A nanobody against the helical face of an Hpt domain

A glutamate stands out from a helix of the target, its charge set among leucines and alanines. The target is an Hpt domain-containing protein from Desulfobotulus, possibly just one domain of it, and the binder is a nanobody, numbered sequentially rather than by an antibody scheme. Every structure and outcome here comes from prediction, and nothing has been measured.

Target sequence: MTDFKQLAGDLGLETADFLELTALFIQTTMRDIEGLEKALEDQNAEAVKDIAHTIKGAAGNLGFKAIYILATVGEKNASEGKLRVLASLPAALKKEVTTLQKAL

Starting nanobody: QVQLVESGGGLVQAGGSLRLSCAASGYTSDIFSMGWYRQAPGKERELVAGIVDDSGITYYADSVKGRFTISRDNAKNTVYLQMNSLKPEDTAVYYCAARLGPILGDKYWGQGTQVTVSS

The predicted pose of the binder on its target:
């Protein structure tokens, strides 16, 4: 279970502000996941890497560890041109982001 | 430069329902999020619910989850708070808030509307 109060406290933020930032994160990350799907379909390793990097940074800043780990795997494999192993990455990310949204 | 006008407050018995409205005017194209806060006498203002403008993603204080629903009109200039299963502890002045800019920018506040829940 996501403890928004604890995460907000870790960042020195009021819980209300952290909830708004989390809604922002979900909004932008769902769009990034759509971009990730397109980049994988196009076999565009550079775009996959860049999008994964963006998701990794945002998740890391807010303390969303599961999303951070998935994005890190995405960035690393894309940087090595290994896109085939990332076929399930968008679905895995979407599952984690959806879990976060339900907790809001 | 955004102005917010709340309406719909009043007196209601416990278990009842009210629907609050907040109309935004002015530079509304820059509104990133809107929400409801409340302040009971002698207490700090606290979040009730919020909605992010572009996606419509909502968030709630734990104390109101399952009872209150935030929504907005298609033009995204009016937000609503449907309050069901009201309790005396929901008694407060309810304020509409709007945030311009996406990251912890300044909030603009309405004047508030009183909600009183009697037992």
């Amino acid at each position: 279970m996501t403890d928004f109060k604890q995460l907000a406290g870790d960042l020195g933020l009021e819980t209300a502000d952290f909830l708004e930032l989390t809604a922002l994160f979900i909004q932008t990350t769902m769009r990034d996941i759509e971009g990730l799907e397109k980049a994988l379909e196009d076999q565009n390793a550079e775009a996959v890497k860049d999008i994964a990097h963006t998701i990794k940074g945002a998740a890391g800043n807010l303390g969303f560890k599961a999303i951070y780990i998935l994005a890190t795997v995405g960035e690393k494999n894309a940087s090595e041109g290994k896109l085939r192993v990332l076929a399930s990455l968008p679905a895995a990310l979407k599952k984690e982001v959806t879990t976060l949204q339900k907790a809001l | 430069q955004v102005q917010l006008v709340e309406s719909g407050g009043g007196l209601v018995q416990a278990g009842g329902s009210l629907r609050l409205s907040c109309a935004a005017s002015g530079y509304t194209s820059d509104i990133f999020s809107m929400g409801w806060y409340r302040q009971a006498p002698g207490k700090e203002r606290e979040l009730v619910a919020g909605i992010v403008d572009d996606s419509g993603i909502t968030y709630y204080a734990d104390s109101v989850k399952g009872r209150f629903t935030i929504s907005r009109d298609n033009a995204k200039n009016t937000v609503y708070l449907q309050m069901n299963s009201l309790k005396p502890e929901d008694t407060a002045v309810y304020y509409c808030a709007a945030r311009l800019g996406p990251i912890l920018g300044d909030k603009y506040w309405g004047q508030g509307t009183q909600v009183t829940v009697s037992s």

That glutamate, the target's Glu20, initially meets binder Ser33 in CDR1, Tyr59 in CDR2 and Arg99 in CDR3. Farther along the helix, target Ala23, Leu24 and Ile26 offer nonpolar surface, followed by polar Gln27 and positive Arg31. Each trial alters the parent, meaning the best design so far, and its changes always name binder residues.

When Ile57Gly + Tyr59Trp is introduced into the starting design, predicted binding is greatly weakened. In the parent's CDR2, Ile57 lies against target Ala23, Ile26 and Gln27, while Tyr59 covers target Leu19, Glu20, Ala23 and Leu104. The variant cannot be placed reliably. Glycine may leave a hollow, and tryptophan may crowd its surroundings.

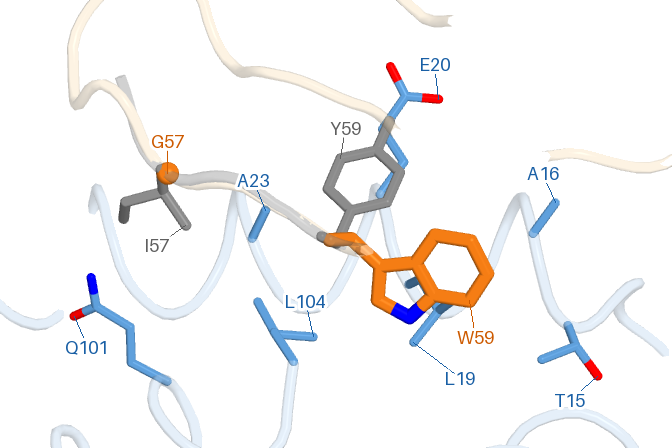
Tyr59Trp and Ile57Gly laid onto the parent's pose near target Leu19, Glu20 and Ala23, with old side chains gray, new ones orange and target residues blue. In every panel, a dashed line is a polar contact in that particular model; a bond that most other predictions lack is treated as absent in the text.

The Phe32Trp + Arg99Gln + Leu104Lys variant's predicted affinity falls sharply. The parent sets Phe32 of CDR1 against target Leu24, while in CDR3 Arg99 forms salt bridges to target Asp17 and Glu20, and Leu104 touches that aspartate. No dependable arrangement emerges for the variant. Glutamine cannot supply arginine's charge, though the larger ring or the lysine could also matter.

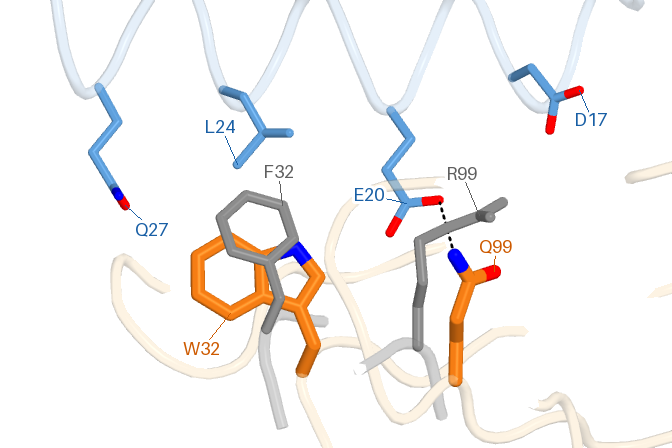
Phe32Trp and Arg99Gln with target Asp17, Glu20, Leu24 and Gln27.

The complex bearing Asp54Glu + Thr58Ala is predicted to be tighter than the parent's. Glu54, in CDR2, keeps the salt bridge to target Arg31 and also rests against target Gln27, plausibly thanks to its extra methylene. Position 58 only grazes target Leu104 before and after, while binder Val52 gains contact with target Leu24. Both changes carry forward as the new parent.

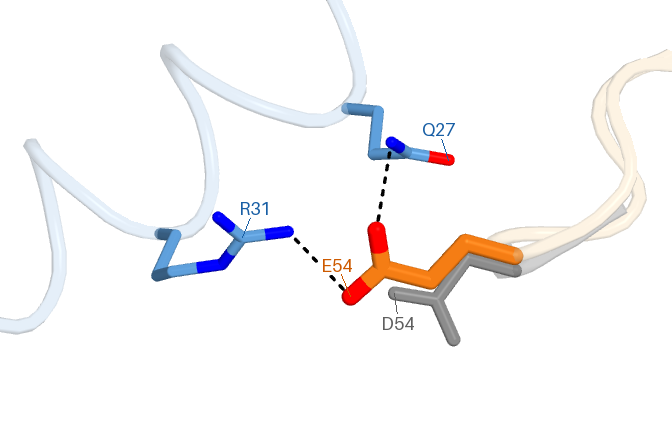
Asp54Glu with target Gln27 and Arg31.

With Val52Lys + Arg99Phe + Ile103Leu, modelled binding is much weaker, and the binder's position becomes uncertain. Val52 in CDR2 had covered target Ala23 and Leu24, and Ile103 in CDR3 had met target Leu21 and Leu24. The likely difficulty is mismatched chemistry, with a charge facing a nonpolar patch and a hydrocarbon ring facing the acids that Arg99 engaged.

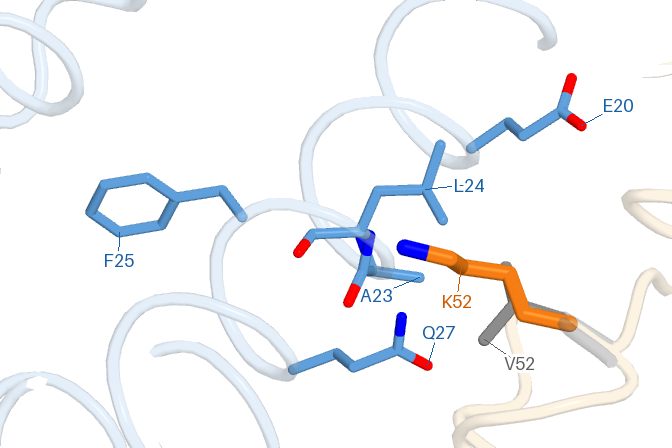
Val52Lys laid onto the parent's pose near target Ala23, Leu24 and Gln27.

The Ala58Pro + Arg99Gln variant's computed affinity drops steeply. Pro58 brushes target Leu104 much as alanine did, but Gln99 forfeits the salt bridges to target Asp17 and Glu20 and scarcely reaches the glutamate. Lost charge pairing is the visible explanation, although proline may also strain the CDR2 backbone.

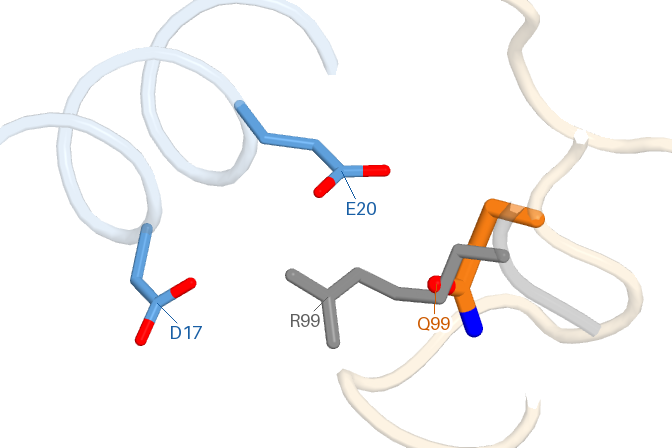
Arg99Gln with target Asp17 and Glu20.

The complex bearing Val52Thr + Tyr59Phe + Arg99Lys is expected to be looser than the parent's. Thr52 keeps valine's contacts and adds a hydrogen bond to target Gln27, while binder Ser55 loses its side-chain bond to that residue. Phe59 covers the same surface as tyrosine. Lys99 pairs with target Glu20 but not Asp17, suggesting that arginine's broad guanidinium group spans the acids better than a compact amine.

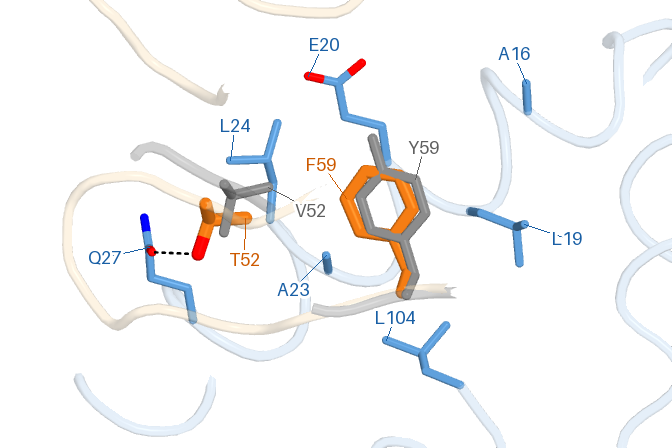
Tyr59Phe and Val52Thr with target Leu19, Glu20, Ala23, Leu24 and Gln27.

When Arg99Asn + Leu104Tyr enters the parent, predicted binding is weakened. Asn99 offers target Glu20 a hydrogen bond in place of the former salt bridges, and Tyr104 gives up leucine's contacts with target Asp17 and Leu21. Binder Phe32 and Ile103 pick up contacts with the acids, but these nonpolar groups seem a poor substitute for a complementary charge.

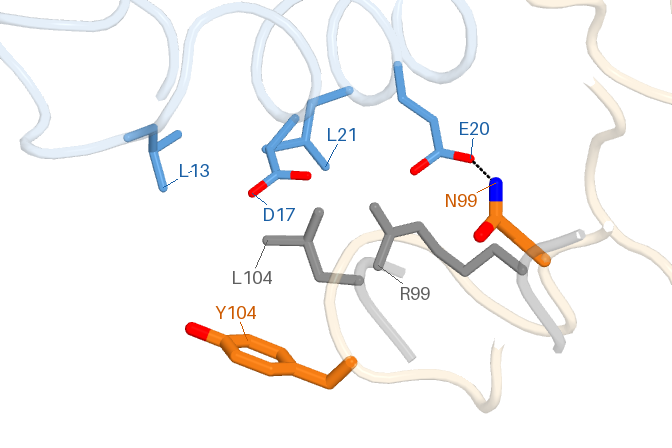
Arg99Asn and Leu104Tyr with target Asp17, Glu20 and Leu21.

The Glu54Asp + Ile103Leu + Leu104Ser variant's modelled affinity decreases. Asp54 still reaches target Gln27 and Arg31, so the contacts reveal no penalty for shortening it. In CDR3, Leu103 keeps target Leu21 but trades Leu24 for Asp17, and Ser104 makes no lasting contact. Binder Pro102 meets target Leu24 as Val52 leaves it. This reshuffling may fit the nonpolar surface less well.

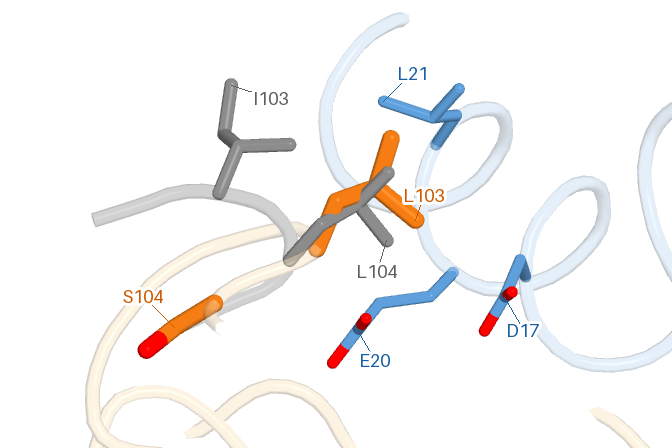
Ile103Leu and Leu104Ser near target Asp17, Glu20 and Leu21, with the old binder laid onto the new pose.

The complex bearing Ser55Lys + Ile57Asn + Tyr59Ser is predicted to be far looser, with no well-defined geometry. In the parent, Ser55 of CDR2 hydrogen-bonds to target Gln27 through both backbone and side chain. Lysine may disturb that close fit, while asparagine and serine remove much of the hydrophobic cover around target Ala23.

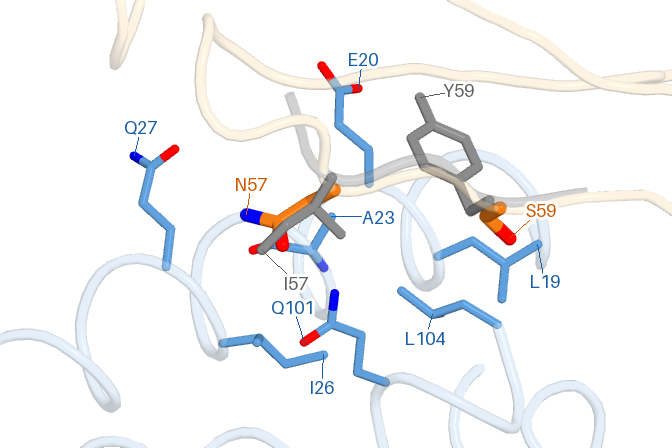
Tyr59Ser and Ile57Asn laid onto the parent's pose near target Leu19, Ala23, Ile26 and Gln27.

When Ser33Gly + Ser55Leu + Tyr59Asp is introduced, computed binding is severely weakened, and no trustworthy structure results. The hydroxyls that bonded to target Glu20 from position 33 and to target Gln27 from position 55 are gone. Asp59 would also bring a negative charge beside the glutamate, where repulsion is plausible.

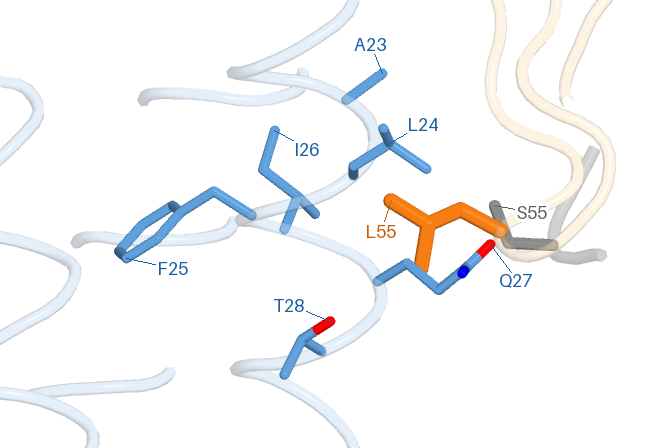
Ser55Leu laid onto the parent's pose near target Ala23, Leu24, Ile26 and Gln27.

The Ser55Arg + Ile57Phe variant's predicted affinity is much reduced. Phe57 retains isoleucine's partners and extends to target Gln101, but Arg55 has no stable contact, so serine's bonds to target Gln27 vanish. Binder Val52 also loses target Leu24, and Ile103 loses target Leu21. The ring's wider reach apparently cannot make up for these losses, and its bulk may contribute to them.

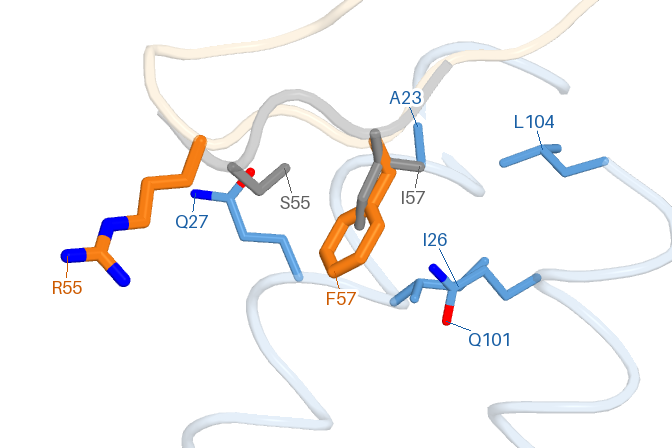
Ile57Phe and Ser55Arg with target Ala23, Ile26, Gln27 and Gln101.

The complex bearing Val52Tyr + Ser55Leu + Ile103Glu is modelled as much looser than the parent's, and its arrangement is unresolved. Tyrosine may be too large for valine's place over target Ala23 and Leu24. Leucine lacks serine's hydroxyl for target Gln27, and glutamate puts a charge where isoleucine met target Leu21 and Leu24.

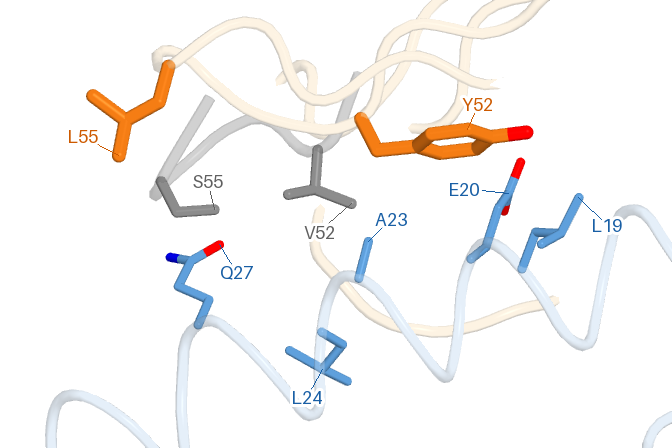
Val52Tyr and Ser55Leu with target Glu20, Ala23, Leu24 and Gln27.

Introducing Ser55Gln + Arg99Ile + Lys107Tyr greatly weakens predicted binding and leaves the docking uncertain. Lys107, in CDR3, had only skimmed target Asp17, but replacing it along with Arg99 strips positive charge from the loop facing the acids. Glutamine can form hydrogen bonds, yet may be too long to meet target Gln27 as serine does.

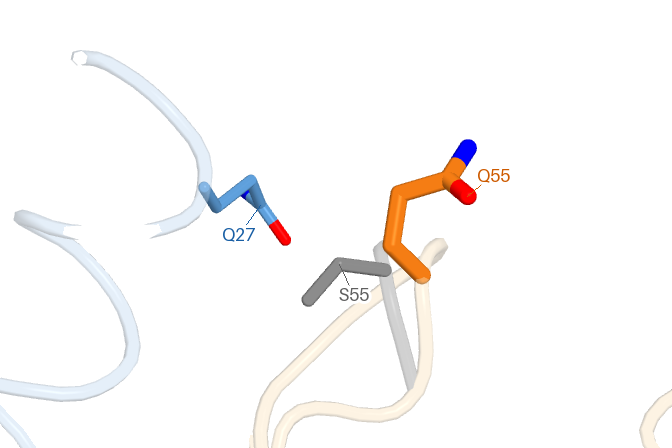
Ser55Gln laid onto the parent's pose beside target Gln27.

The Glu54Asp + Ser55Asn + Tyr59Asp variant's expected affinity declines markedly, and no credible placement is found. Aspartate at 54 has already proved able to reach target Arg31 in the models, so suspicion falls more on the other changes. Asparagine alters the fit to target Gln27, and Asp59 replaces a broad ring with an acid beside target Glu20.

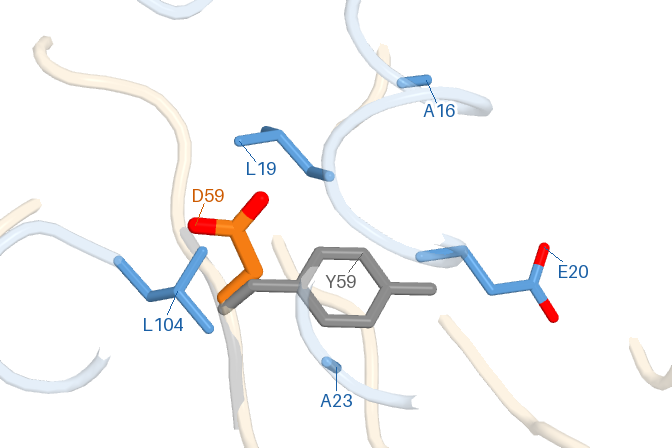
Tyr59Asp laid onto the parent's pose near target Leu19, Glu20, Ala23 and Leu104.

The complex bearing Ser55Leu + Tyr59Pro is predicted to be far looser, without a settled orientation. Leucine again removes the hydroxyl that served target Gln27. Proline is unlikely to span target Leu19, Ala23 and Leu104 as tyrosine does, and it may distort the strand at the end of CDR2.

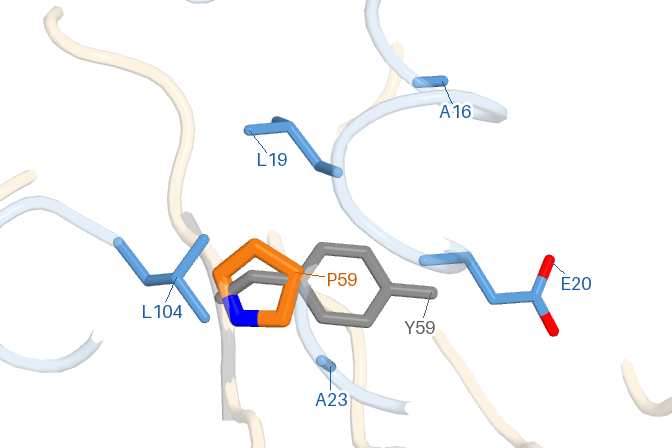
Tyr59Pro laid onto the parent's pose near target Leu19, Glu20, Ala23 and Leu104.

When Ser29Phe + Val52Leu + Lys107Arg is introduced into the parent, predicted binding is improved. Leu52 keeps target Ala23 and Leu24 and extends to Gln27, while Arg107 turns a glancing approach to target Asp17 into a salt bridge. Target Glu20 gains a hydrogen bond from binder Tyr59 and contact with Phe32. Position 29, in CDR1, has no persistent contact either way. Fuller packing and better charge pairing probably both help, though neither is tested alone. All three changes pass into the new parent.

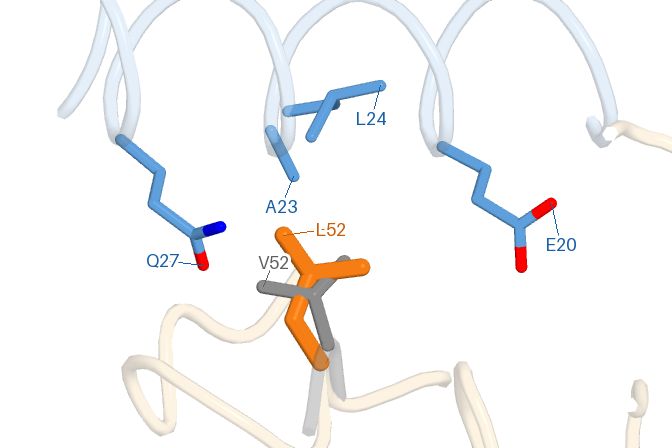
Val52Leu with target Glu20, Ala23, Leu24 and Gln27.

The Asp30Ser + Leu104Ser variant's computed affinity is essentially maintained, and the parent is kept. Position 30, in CDR1, stays off the target with either side chain. In this parent, binder Leu104 only grazes target Glu20 and Leu21, so serine's lack of contact presumably costs little.

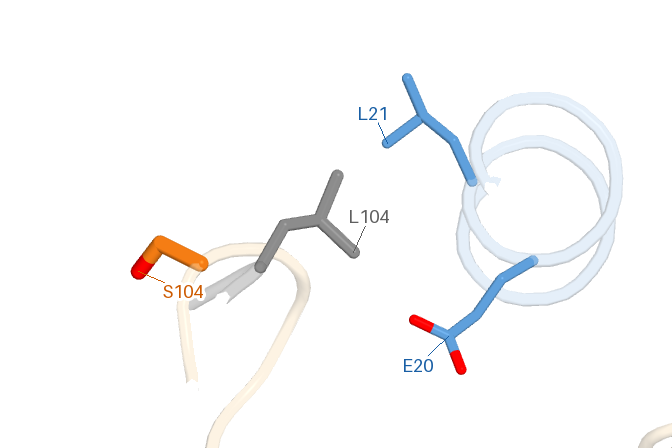
Leu104Ser with target Glu20 and Leu21.

The complex bearing Ala58Asp + Tyr59Met + Leu104Pro is expected to be much looser than the parent's, and cannot be modelled with confidence. Binder positions 58 and 104 had made only marginal contact, which points toward the loss of Tyr59's ring and its hydrogen bond to target Glu20. The added acid, or a proline reshaping CDR3, could share the blame.

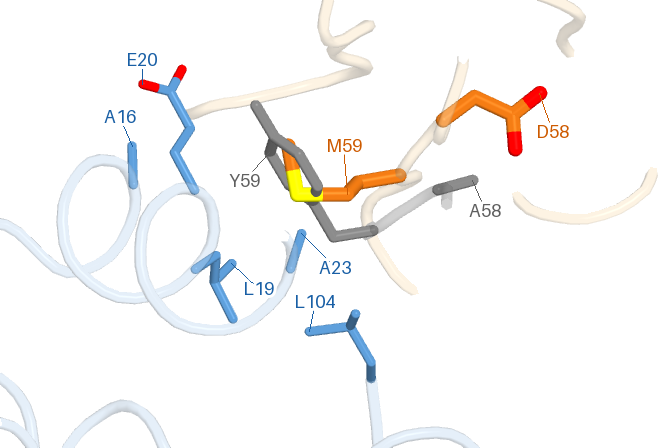
Tyr59Met and Ala58Asp with target Leu19, Glu20, Ala23 and Leu104.

With Phe32Val + Arg99Pro, predicted binding is greatly weakened, and the binder has no reliable position. Valine is probably too short to cover target Glu20 and Leu24 as phenylalanine does. Proline removes the charge that paired with target Asp17 and Glu20 and constrains the base of CDR3.

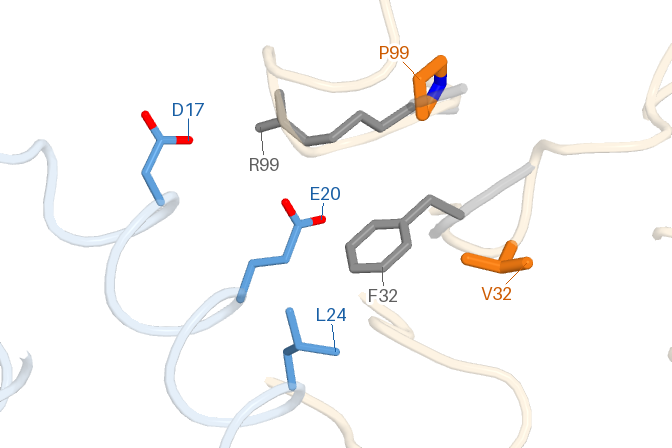
Phe32Val and Arg99Pro laid onto the parent's pose near target Asp17, Glu20 and Leu24.

The best design overall carries Ser29Phe + Val52Leu + Asp54Glu + Thr58Ala + Lys107Arg. It is predicted to bind far better than the starting nanobody, through a confidently modelled interface.

Final nanobody: QVQLVESGGGLVQAGGSLRLSCAASGYTFDIFSMGWYRQAPGKERELVAGILDESGIAYYADSVKGRFTISRDNAKNTVYLQMNSLKPEDTAVYYCAARLGPILGDRYWGQGTQVTVSS

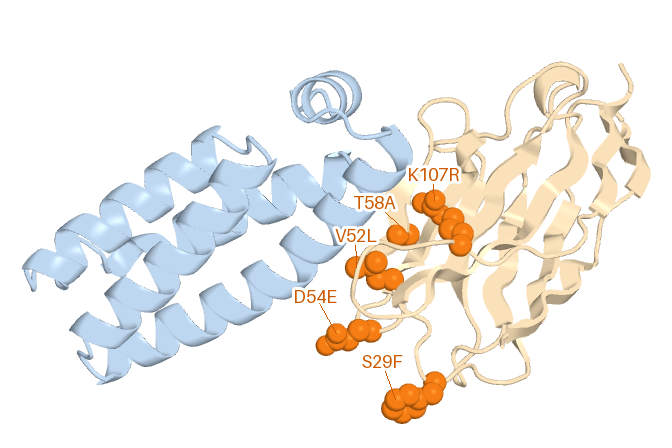
The whole final complex, with the target pale blue, the binder pale orange and the side chains that differ from the start as orange spheres.

The predictions favor a binder that follows the chemistry along the target's helix. At the acidic end, target Asp17 and Glu20 are best served by arginine at binder position 99, with Arg107 also engaging the aspartate and the hydroxyls of Ser33 and Tyr59 bonding to the glutamate. The nonpolar middle, around target Leu19, Ala23, Leu24 and Ile26, suits aromatic rings at 32 and 59 and medium-sized aliphatic side chains at 52 and 57. Beyond it, target Gln27 is matched by a small hydroxyl-bearing residue at 55, and Arg31 by an acid at 54, preferably glutamate. In the framework, binder Leu47 rests on target Ala16, and Lys65 bonds to the backbone of target Ala103.

The predictions disfavor neutral residues or even lysine at 99, anything larger than serine at 55, loss of the ring at 59, and charges over the nonpolar patch. Binder positions 30 and 104 appear to accept serine in the final design. Because every trial combines changes, these preferences are inferences from recurring patterns, and none is established for a single residue alone.